Interviewer: What is the target, and where is the binding site?

Designer: It is a YbaB/EbfC family nucleoid-associated protein from Actinomycetes, possibly just one domain. The site is a heavily charged patch of strands, loops and helix.

Interviewer: The target sequence is: MDLTAARIDEINRELGTLEGHAESRSGLVEAVVGVCHELRSLSIDPRVYRERDVEALAGDITEAMRAACAEVDRKAFAVGRVLLPDGADSATAALAYDPLLHELEKLIGKGPNESRW

The starting antibody Fv is: VH: DVQLQESGPSLVKPSQTLSLTCSVTGDSITYGFWSWIRKFPGNRLEYMGYVSDSGNTNYNPSLKSRISITRDTSKNQYYLDLNSVTTEDTATYYCANGRLKYWGQGTLVTVSA VL: DIVLTQSPATLSVTPGNSVSLSCRASQSVNNYLHWYQQKSHESPRLLIKFASTLHSGIPSRFSGSGSGTDFTLSINSVETEDFGMYFCQQGKEEPLTFGGGTKLEIK

Computed backbone of the complex, before any changes:
Amino acid sequence: MDLTAARIDEINRELGTLEGHAESRSGLVEAVVGVCHELRSLSIDPRVYRERDVEALAGDITEAMRAACAEVDRKAFAVGRVLLPDGADSATAALAYDPLLHELEKLIGKGPNESRW
Amino acid sequence: DVQLQESGPSLVKPSQTLSLTCSVTGDSITYGFWSWIRKFPGNRLEYMGYVSDSGNTNYNPSLKSRISITRDTSKNQYYLDLNSVTTEDTATYYCANGRLKYWGQGTLVTVSA
Amino acid sequence: DIVLTQSPATLSVTPGNSVSLSCRASQSVNNYLHWYQQKSHESPRLLIKFASTLHSGIPSRFSGSGSGTDFTLSINSVETEDFGMYFCQQGKEEPLTFGGGTKLEIK
Repeated sequence: MDLTAARIDEINRELGTLEGHAESRSGLVEAVVGVCHELRSLSIDPRVYRERDVEALAGDITEAMRAACAEVDRKAFAVGRVLLPDGADSATAALAYDPLLHELEKLIGKGPNESRW
Repeated sequence: DVQLQESGPSLVKPSQTLSLTCSVTGDSITYGFWSWIRKFPGNRLEYMGYVSDSGNTNYNPSLKSRISITRDTSKNQYYLDLNSVTTEDTATYYCANGRLKYWGQGTLVTVSA
Repeated sequence: DIVLTQSPATLSVTPGNSVSLSCRASQSVNNYLHWYQQKSHESPRLLIKFASTLHSGIPSRFSGSGSGTDFTLSINSVETEDFGMYFCQQGKEEPLTFGGGTKLEIK
């Protein structure tokens, strides 16, 4: 695989656009996360005020976020597999993003890394 | 992969009770909210109400005390009963989940003397 | 009840052109405004949730915008499969309500 800075930038840009969307099983909460599992939005149905106490609502939120993270990980694996060993799966890919970051730092870090101070 | 299917009579006489069943596959009705919606001639949609995952119900006030939505979790089914129907209750009836993401195919119910 | 007023009632368009459909709420629904498509003899199909979020599996030529009381569904480059009824629906307050619909038909 030929990995240039321009190609790595393109892959990172594509990864940055990915989102995982999931709702809790109740349907009262939907979460959207990015590839780094950062919460981008949280939508809560107003019926929670009738149908949920705070513990149940927190459970719905946690469930939605976990599922959204799993979805974005699957999408990110498809995009980033050019940088992964053959045979890697989505569970392994969640761990592989640290190696992707390390490869990017090695490819571009000789100049920028020396100037981070 | 959630599927909903309405079943019940297609013709009901005025003053009788309209009773419909929604059969759900691909998910358990013990999770989430389960709704009924109807579409009148002329394309007007009316949200009728829901039964929640805790068994609570909430109904459109326009239906007042005529409506009852119940469920049988062992059959994975929920039900609509609409009492004292008139010809103005003629509509296509849909079951749908609480976020109105999954809908049944709809069943036309005609109320006619 | 929150009234949703859709305009126009009917919109005739030649395939390939772009259109915008309007939904106005009688009071603010924040972003709890959803868009549905219904073709003849079919059940409603969710297109846009929370004003602007494209539902899974919906083509990207559909988009939504707006908040509060004024909302727009846009279809870029209408395809023949897009003809049918379009409804907005508010989820802010019970009872949930629908707009009267816009019919999209071939010109």

How should I read the answers?

Designer: Every structure and binding effect here is computed, so however plausible, none is a measurement. Numbering runs sequentially along each chain. Antibody residues carry HC (heavy chain) or LC (light chain); all others are the target's.

Interviewer: Take HC p.Phe33Ala, p.Tyr50Lys and p.Asp53Phe, with LC p.Phe50His.

Designer: The predicted effect is strongly negative. Originally, HC Phe33 lies against Leu28 and Glu51, HC Tyr50 hydrogen-bonds to Glu51, HC Asp53 pairs with Arg52, and LC Phe50 touches Ser43. With all four replaced, no reliable binding arrangement emerges. The starting design remains the current lead.

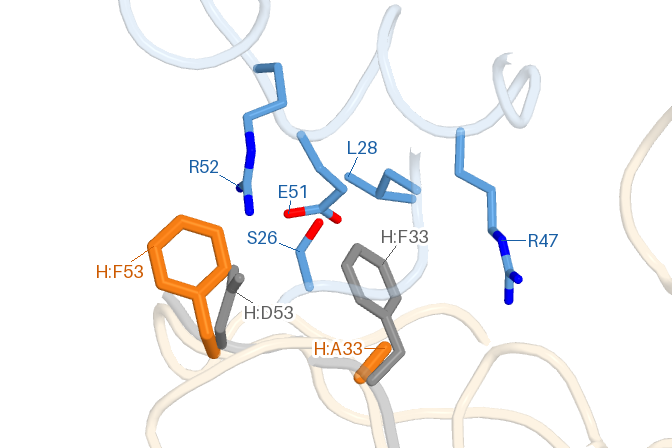
HC p.Asp53Phe and p.Phe33Ala, overlaid on the earlier pose near Leu28, Glu51 and Arg52, with old side chains gray, new ones orange and target residues blue. Only one of the repeated predictions is pictured each time, with dashes for its possible hydrogen bonds; the text counts only contacts that most of the models share.

Interviewer: What about HC p.Tyr31Lys, p.Gly32His and p.Arg99Ser, with LC p.Leu96Tyr?

Designer: This design comes out ahead in the prediction and becomes the current lead. HC His32 hydrogen-bonds to the Arg25 backbone, which glycine only grazed. LC Tyr96 adds hydrogen bonds to Asp45 and Arg47. These gains may outweigh the costs: HC Lys31 puts positive charge beside Arg25, and HC Ser99 trades salt bridges with Glu23 and Glu30 for a hydrogen bond to Glu23. No substitution can be credited alone.

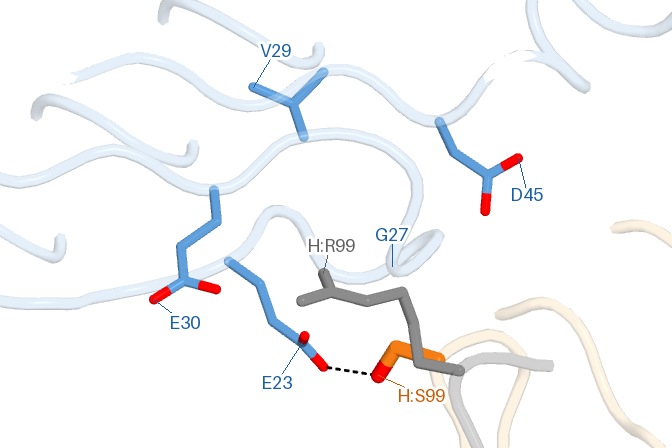
HC p.Arg99Ser near Glu23, Gly27 and Glu30.

Interviewer: And HC p.Phe33Gln with p.Ser52His?

Designer: It is a much poorer predicted binder, with no dependable placement. HC Ser52 only brushes Glu51, but HC Phe33 covers Ser26, Leu28 and Glu51, a surface that flexible, polar glutamine may fill badly.

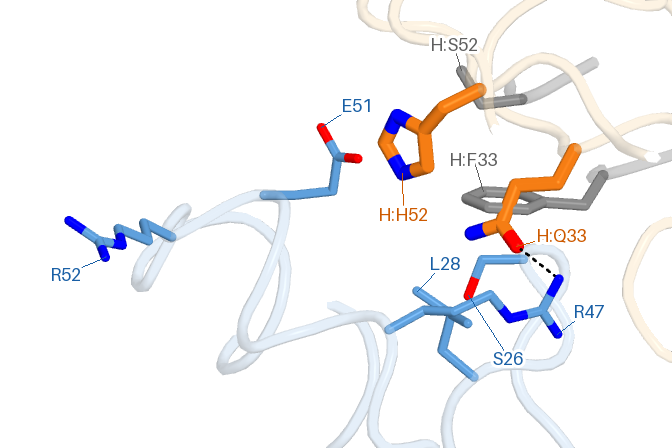
HC p.Phe33Gln and p.Ser52His near Leu28 and Glu51.

Interviewer: How about LC p.Phe50Leu and p.Tyr96Glu?

Designer: The pair is predicted to be neutral, so the current lead stays. LC Leu50 loosens contact with Glu30 and Ser43, and LC Glu96 loses the hydrogen bonds to Asp45 and Arg47. The contacts don't explain why this costs so little.

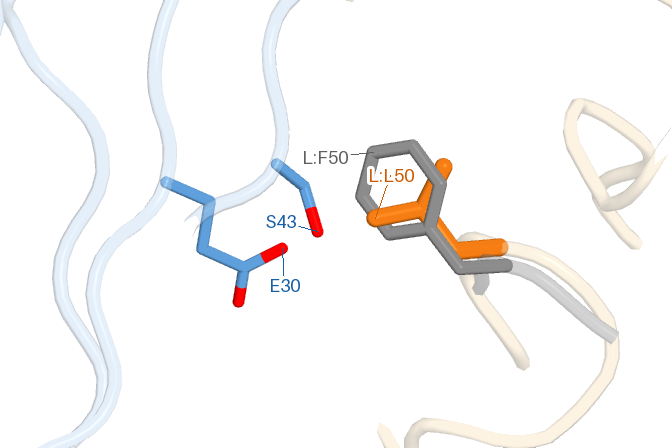
LC p.Phe50Leu beside Glu30 and Ser43.

Interviewer: What of HC p.Asp53Ser with LC p.Tyr32Trp?

Designer: They are predicted to be highly damaging, and the pose becomes uncertain. Serine lacks the charge to pair with Arg52. Tryptophan lacks the hydroxyl with which LC Tyr32, resting on Pro46, presumably bonds to the Ile44 backbone.

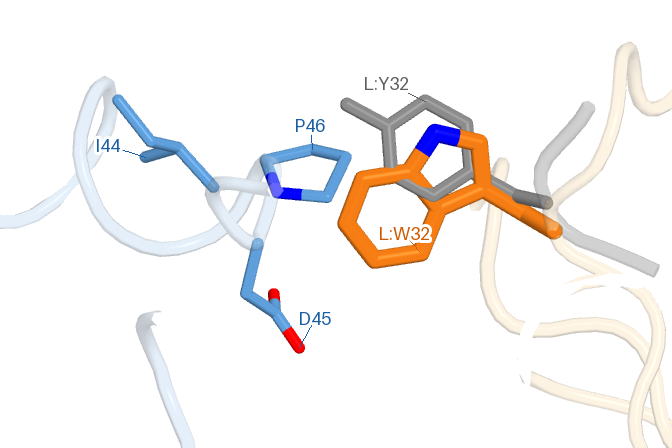
LC p.Tyr32Trp near Ile44 and Pro46.

Interviewer: Consider HC p.Asp27Ser with LC p.Lys49Tyr, p.Phe50Asn and p.Tyr96Lys.

Designer: That design falls far behind in the prediction, without a trustworthy pose. It removes the charges behind two salt bridges, HC Asp27 to Arg25 and framework LC Lys49 to Glu30, plus two contacting rings. Any of these could matter.

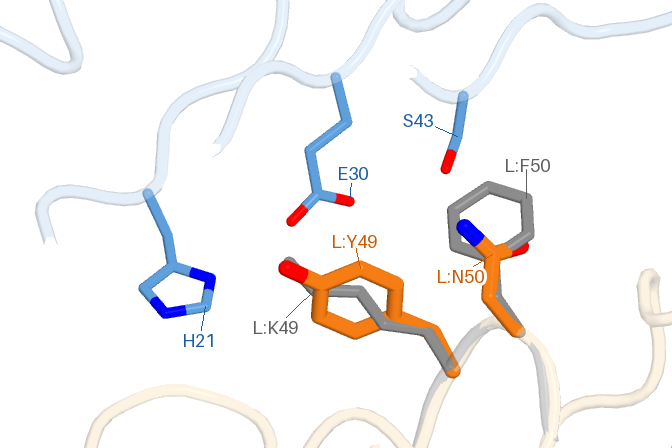
LC p.Lys49Tyr and p.Phe50Asn, overlaid on the earlier pose near Glu30 and Ser43.

Interviewer: And HC p.Asn56Asp and p.Ser99Ala, with LC p.Phe50Trp and p.Glu94Asp?

Designer: The combination is predicted to be severely deleterious. HC Ala99 cannot hydrogen-bond to Glu23, and HC Asp56 makes no steady contact, perhaps repelled by Glu51. The shorter LC Asp94 still pairs with Arg50 but leaves Arg47. LC Trp50 keeps the old contacts, while LC Tyr32 loses its Ile44 bond.

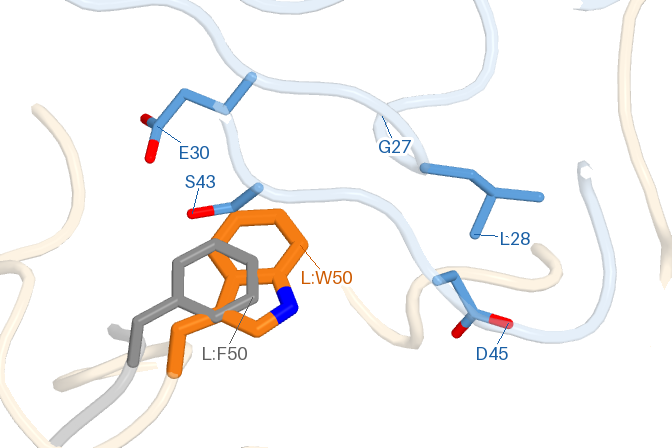
LC p.Phe50Trp near Glu30 and Ser43.

Interviewer: What about HC p.Ser52Pro with LC p.Phe50Trp, p.Thr53Ala and p.Tyr96Met?

Designer: The predicted effect is negative. HC Pro52 settles against Glu51 and LC Trp50 extends to Asp45, while LC Ala53 stays peripheral. However, LC Met96 loses tyrosine's hydrogen bonds, and HC Lys31 and HC His32 give up contacts with Arg25, possibly offsetting the added packing.

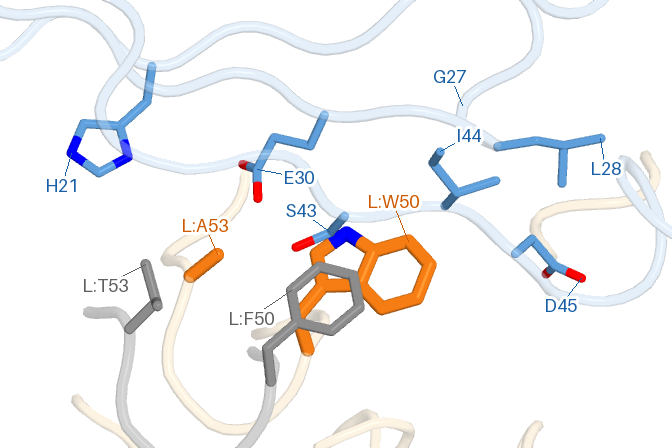
LC p.Phe50Trp and p.Thr53Ala near His21, Glu30, Ser43 and Asp45.

Interviewer: How do HC p.Asp53Phe and p.Ser99Asp fare?

Designer: They come out far behind in the prediction, with no convincing pose. Phenylalanine cannot form the Arg52 salt bridge, and aspartate would put negative charge where serine bonds to Glu23, inviting repulsion.

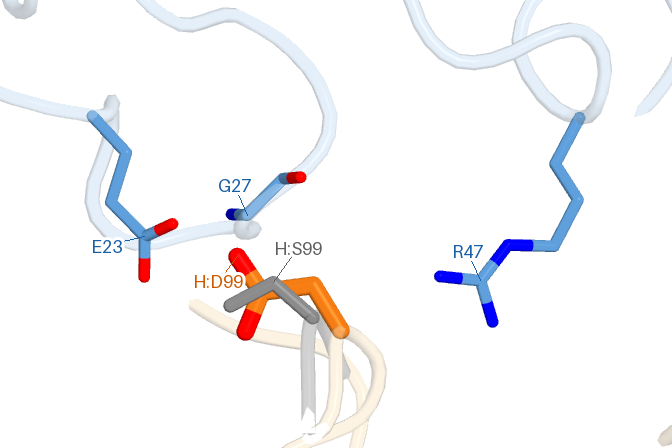
HC p.Ser99Asp, overlaid on the earlier pose near Glu23 and Gly27.

Interviewer: Take HC p.His32Gly and p.Ser99Arg, with LC p.Tyr32Arg and p.Thr53Gln.

Designer: This is a far poorer predicted binder, and its placement is unresolved. The HC substitutions restore starting residues, removing the histidine that holds Arg25. LC Thr53 only skims His21, so I suspect more the loss of LC Tyr32 against Ile44 and Pro46.

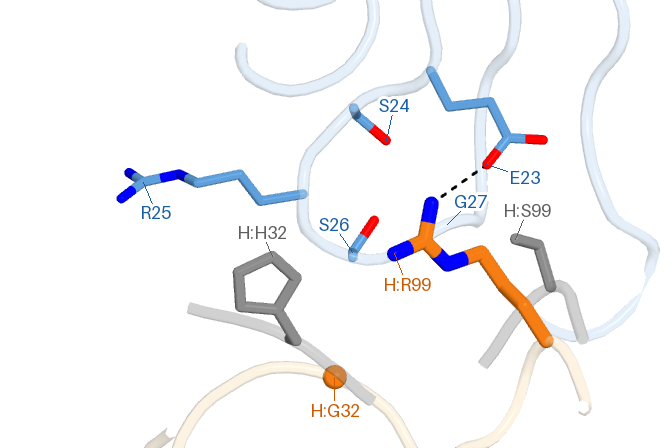
HC p.Ser99Arg and p.His32Gly near Glu23, Arg25 and Gly27.

Interviewer: And HC p.Ser52Tyr with LC p.Phe50Ser?

Designer: The predicted effect is sharply negative. HC Tyr52 gains packing against Glu51, but little LC Ser50 no longer holds Glu30 or Ser43. HC His32 also loses its Arg25 backbone bond, so the added bulk may shift the fit.

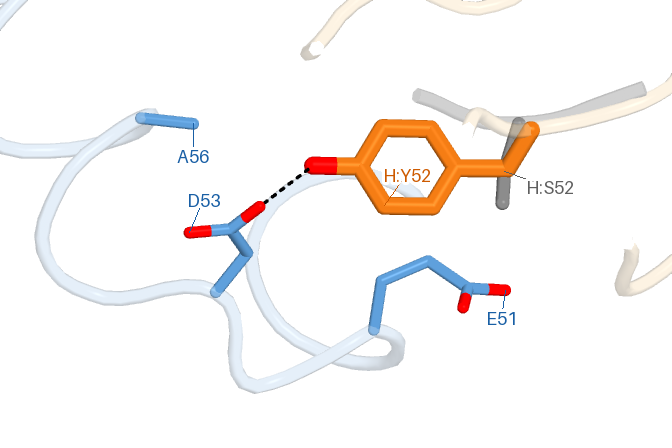
HC p.Ser52Tyr near the target's Glu51 and Asp53, with the old binder overlaid on the new pose.

Interviewer: What of HC p.Phe33Ile with LC p.Glu94Asn?

Designer: They are predicted to be very damaging, leaving no credible arrangement. Isoleucine is hydrophobic, but may not match the flat ring against Leu28. Asparagine lacks the charge that pairs LC Glu94 with Arg50.

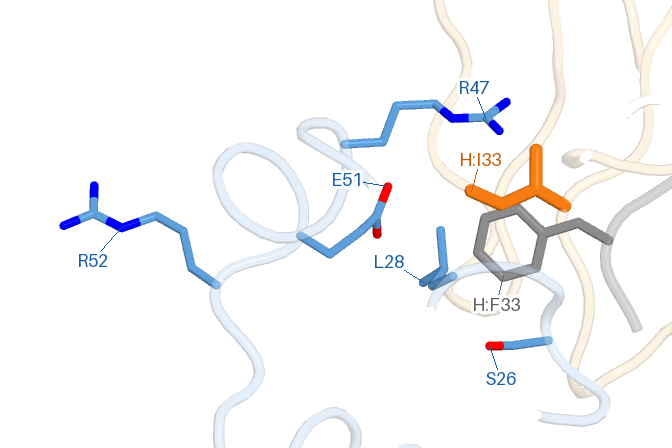
HC p.Phe33Ile near Ser26, Leu28 and Glu51.

Interviewer: Consider HC p.Tyr50Arg, p.Ser52Trp and p.Gly98Lys, with LC p.Tyr32Phe.

Designer: The set is predicted to be strongly deleterious, and its pose is unsettled. HC Tyr50 and the HC Gly98 backbone both contact Arg47, so positive replacements could repel it. Tryptophan may crowd Glu51, and LC Phe32 has no hydroxyl for Ile44.

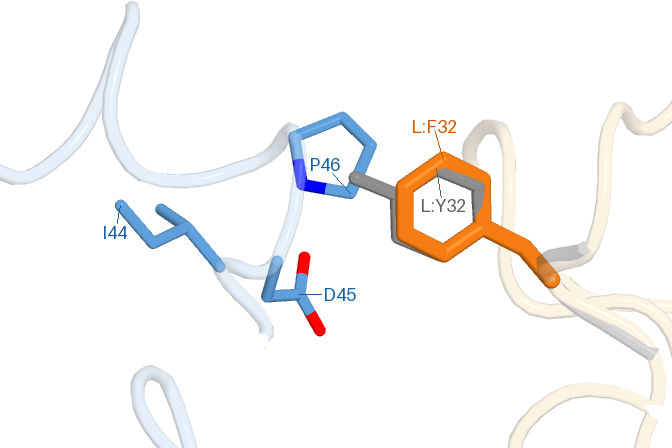
LC p.Tyr32Phe, overlaid on the earlier pose near Ile44 and Pro46.

Interviewer: How about LC p.Phe50Tyr and p.Tyr96Arg?

Designer: This is a better predicted binder, and becomes the current lead. LC Arg96 replaces tyrosine's hydrogen bonds with a salt bridge to Asp45, still lying against Arg47 despite their like charges. LC Tyr50 touches Ser43 but not Glu30. Arg50 gains a bond to the HC Thr57 backbone, while losing those to HC Tyr50 and LC Glu94. The Asp45 pairing may help, though neither substitution is isolated.

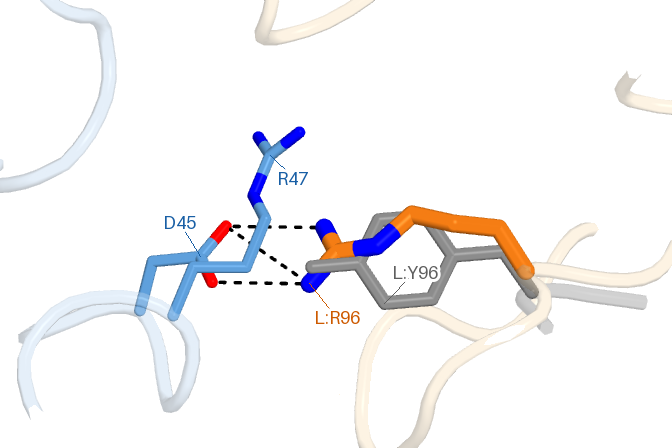
LC p.Tyr96Arg beside Asp45 and Arg47.

Interviewer: And HC p.Tyr50Ser, p.Thr57Asn and p.Ser99Gly, with LC p.Tyr32Phe?

Designer: The design lands well behind in the prediction, by a large margin and without a reliable pose. All four original residues make hydrogen bonds, to Glu51, Arg50, Glu23 and Ile44 respectively. Serine also cannot replace a ring's packing against Arg47.

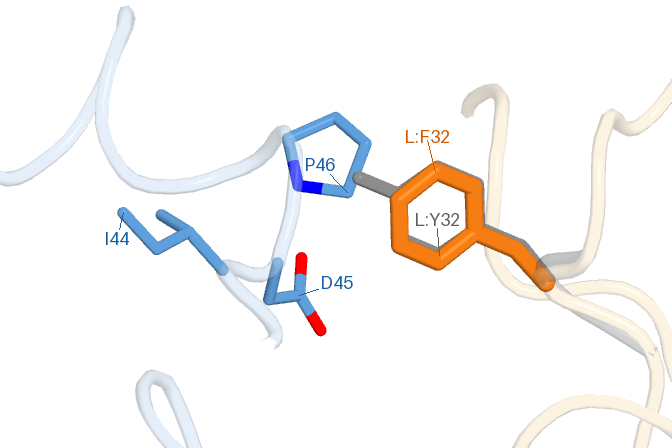
LC p.Tyr32Phe, superimposed on the earlier pose beside Ile44, Asp45 and Pro46.

Interviewer: What about HC p.Ser52Pro with LC p.Gly91Gln?

Designer: The predicted effect is heavily negative. Both residues make closer contacts than before: HC Pro52 meets Glu51, and LC Gln91 hydrogen-bonds to Asp45. But HC Asp53 loses its Arg52 salt bridge, perhaps because proline reshapes the loop, and packing against Arg25 and Ser26 thins.

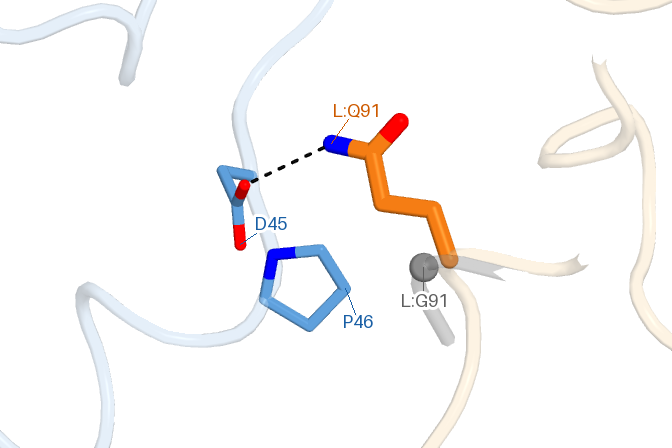
LC p.Gly91Gln near Asp45 and Pro46.

Interviewer: Which design is best overall?

Designer: The one carrying HC p.Tyr31Lys, p.Gly32His and p.Arg99Ser, with LC p.Phe50Tyr and p.Leu96Arg. It is a better predicted binder than the start, with moderate confidence in its interface.

Its sequence is: VH: DVQLQESGPSLVKPSQTLSLTCSVTGDSITKHFWSWIRKFPGNRLEYMGYVSDSGNTNYNPSLKSRISITRDTSKNQYYLDLNSVTTEDTATYYCANGSLKYWGQGTLVTVSA VL: DIVLTQSPATLSVTPGNSVSLSCRASQSVNNYLHWYQQKSHESPRLLIKYASTLHSGIPSRFSGSGSGTDFTLSINSVETEDFGMYFCQQGKEEPRTFGGGTKLEIK

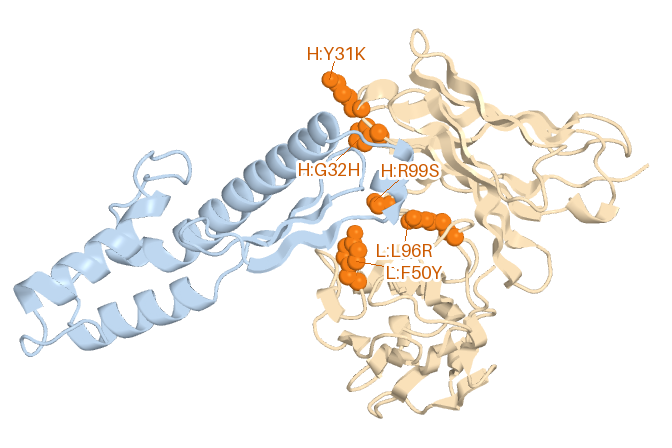
The whole final complex, with the target pale blue, the binder pale orange and side chains that differ from the start as orange spheres.

Interviewer: What does this target want from a binder?

Designer: The predictions favor rings at HC Phe33, HC Tyr50 and LC Tyr32, covering Leu28, Arg47, Glu51 and Pro46, with the tyrosine hydroxyls retained. They favor complementary charges: HC Asp27 for Arg25, HC Asp53 for Arg52, LC Lys49 for Glu30 and LC Arg96 for Asp45, although that last position accepts other side chains. HC His32 and HC Ser99 supply hydrogen bonds to Arg25 and Glu23.

They disfavor stripping those rings, removing those charges, enlarging HC Ser52 or making it proline, and buying new contacts at the expense of existing ones. Because substitutions always come in groups, each preference is an inference.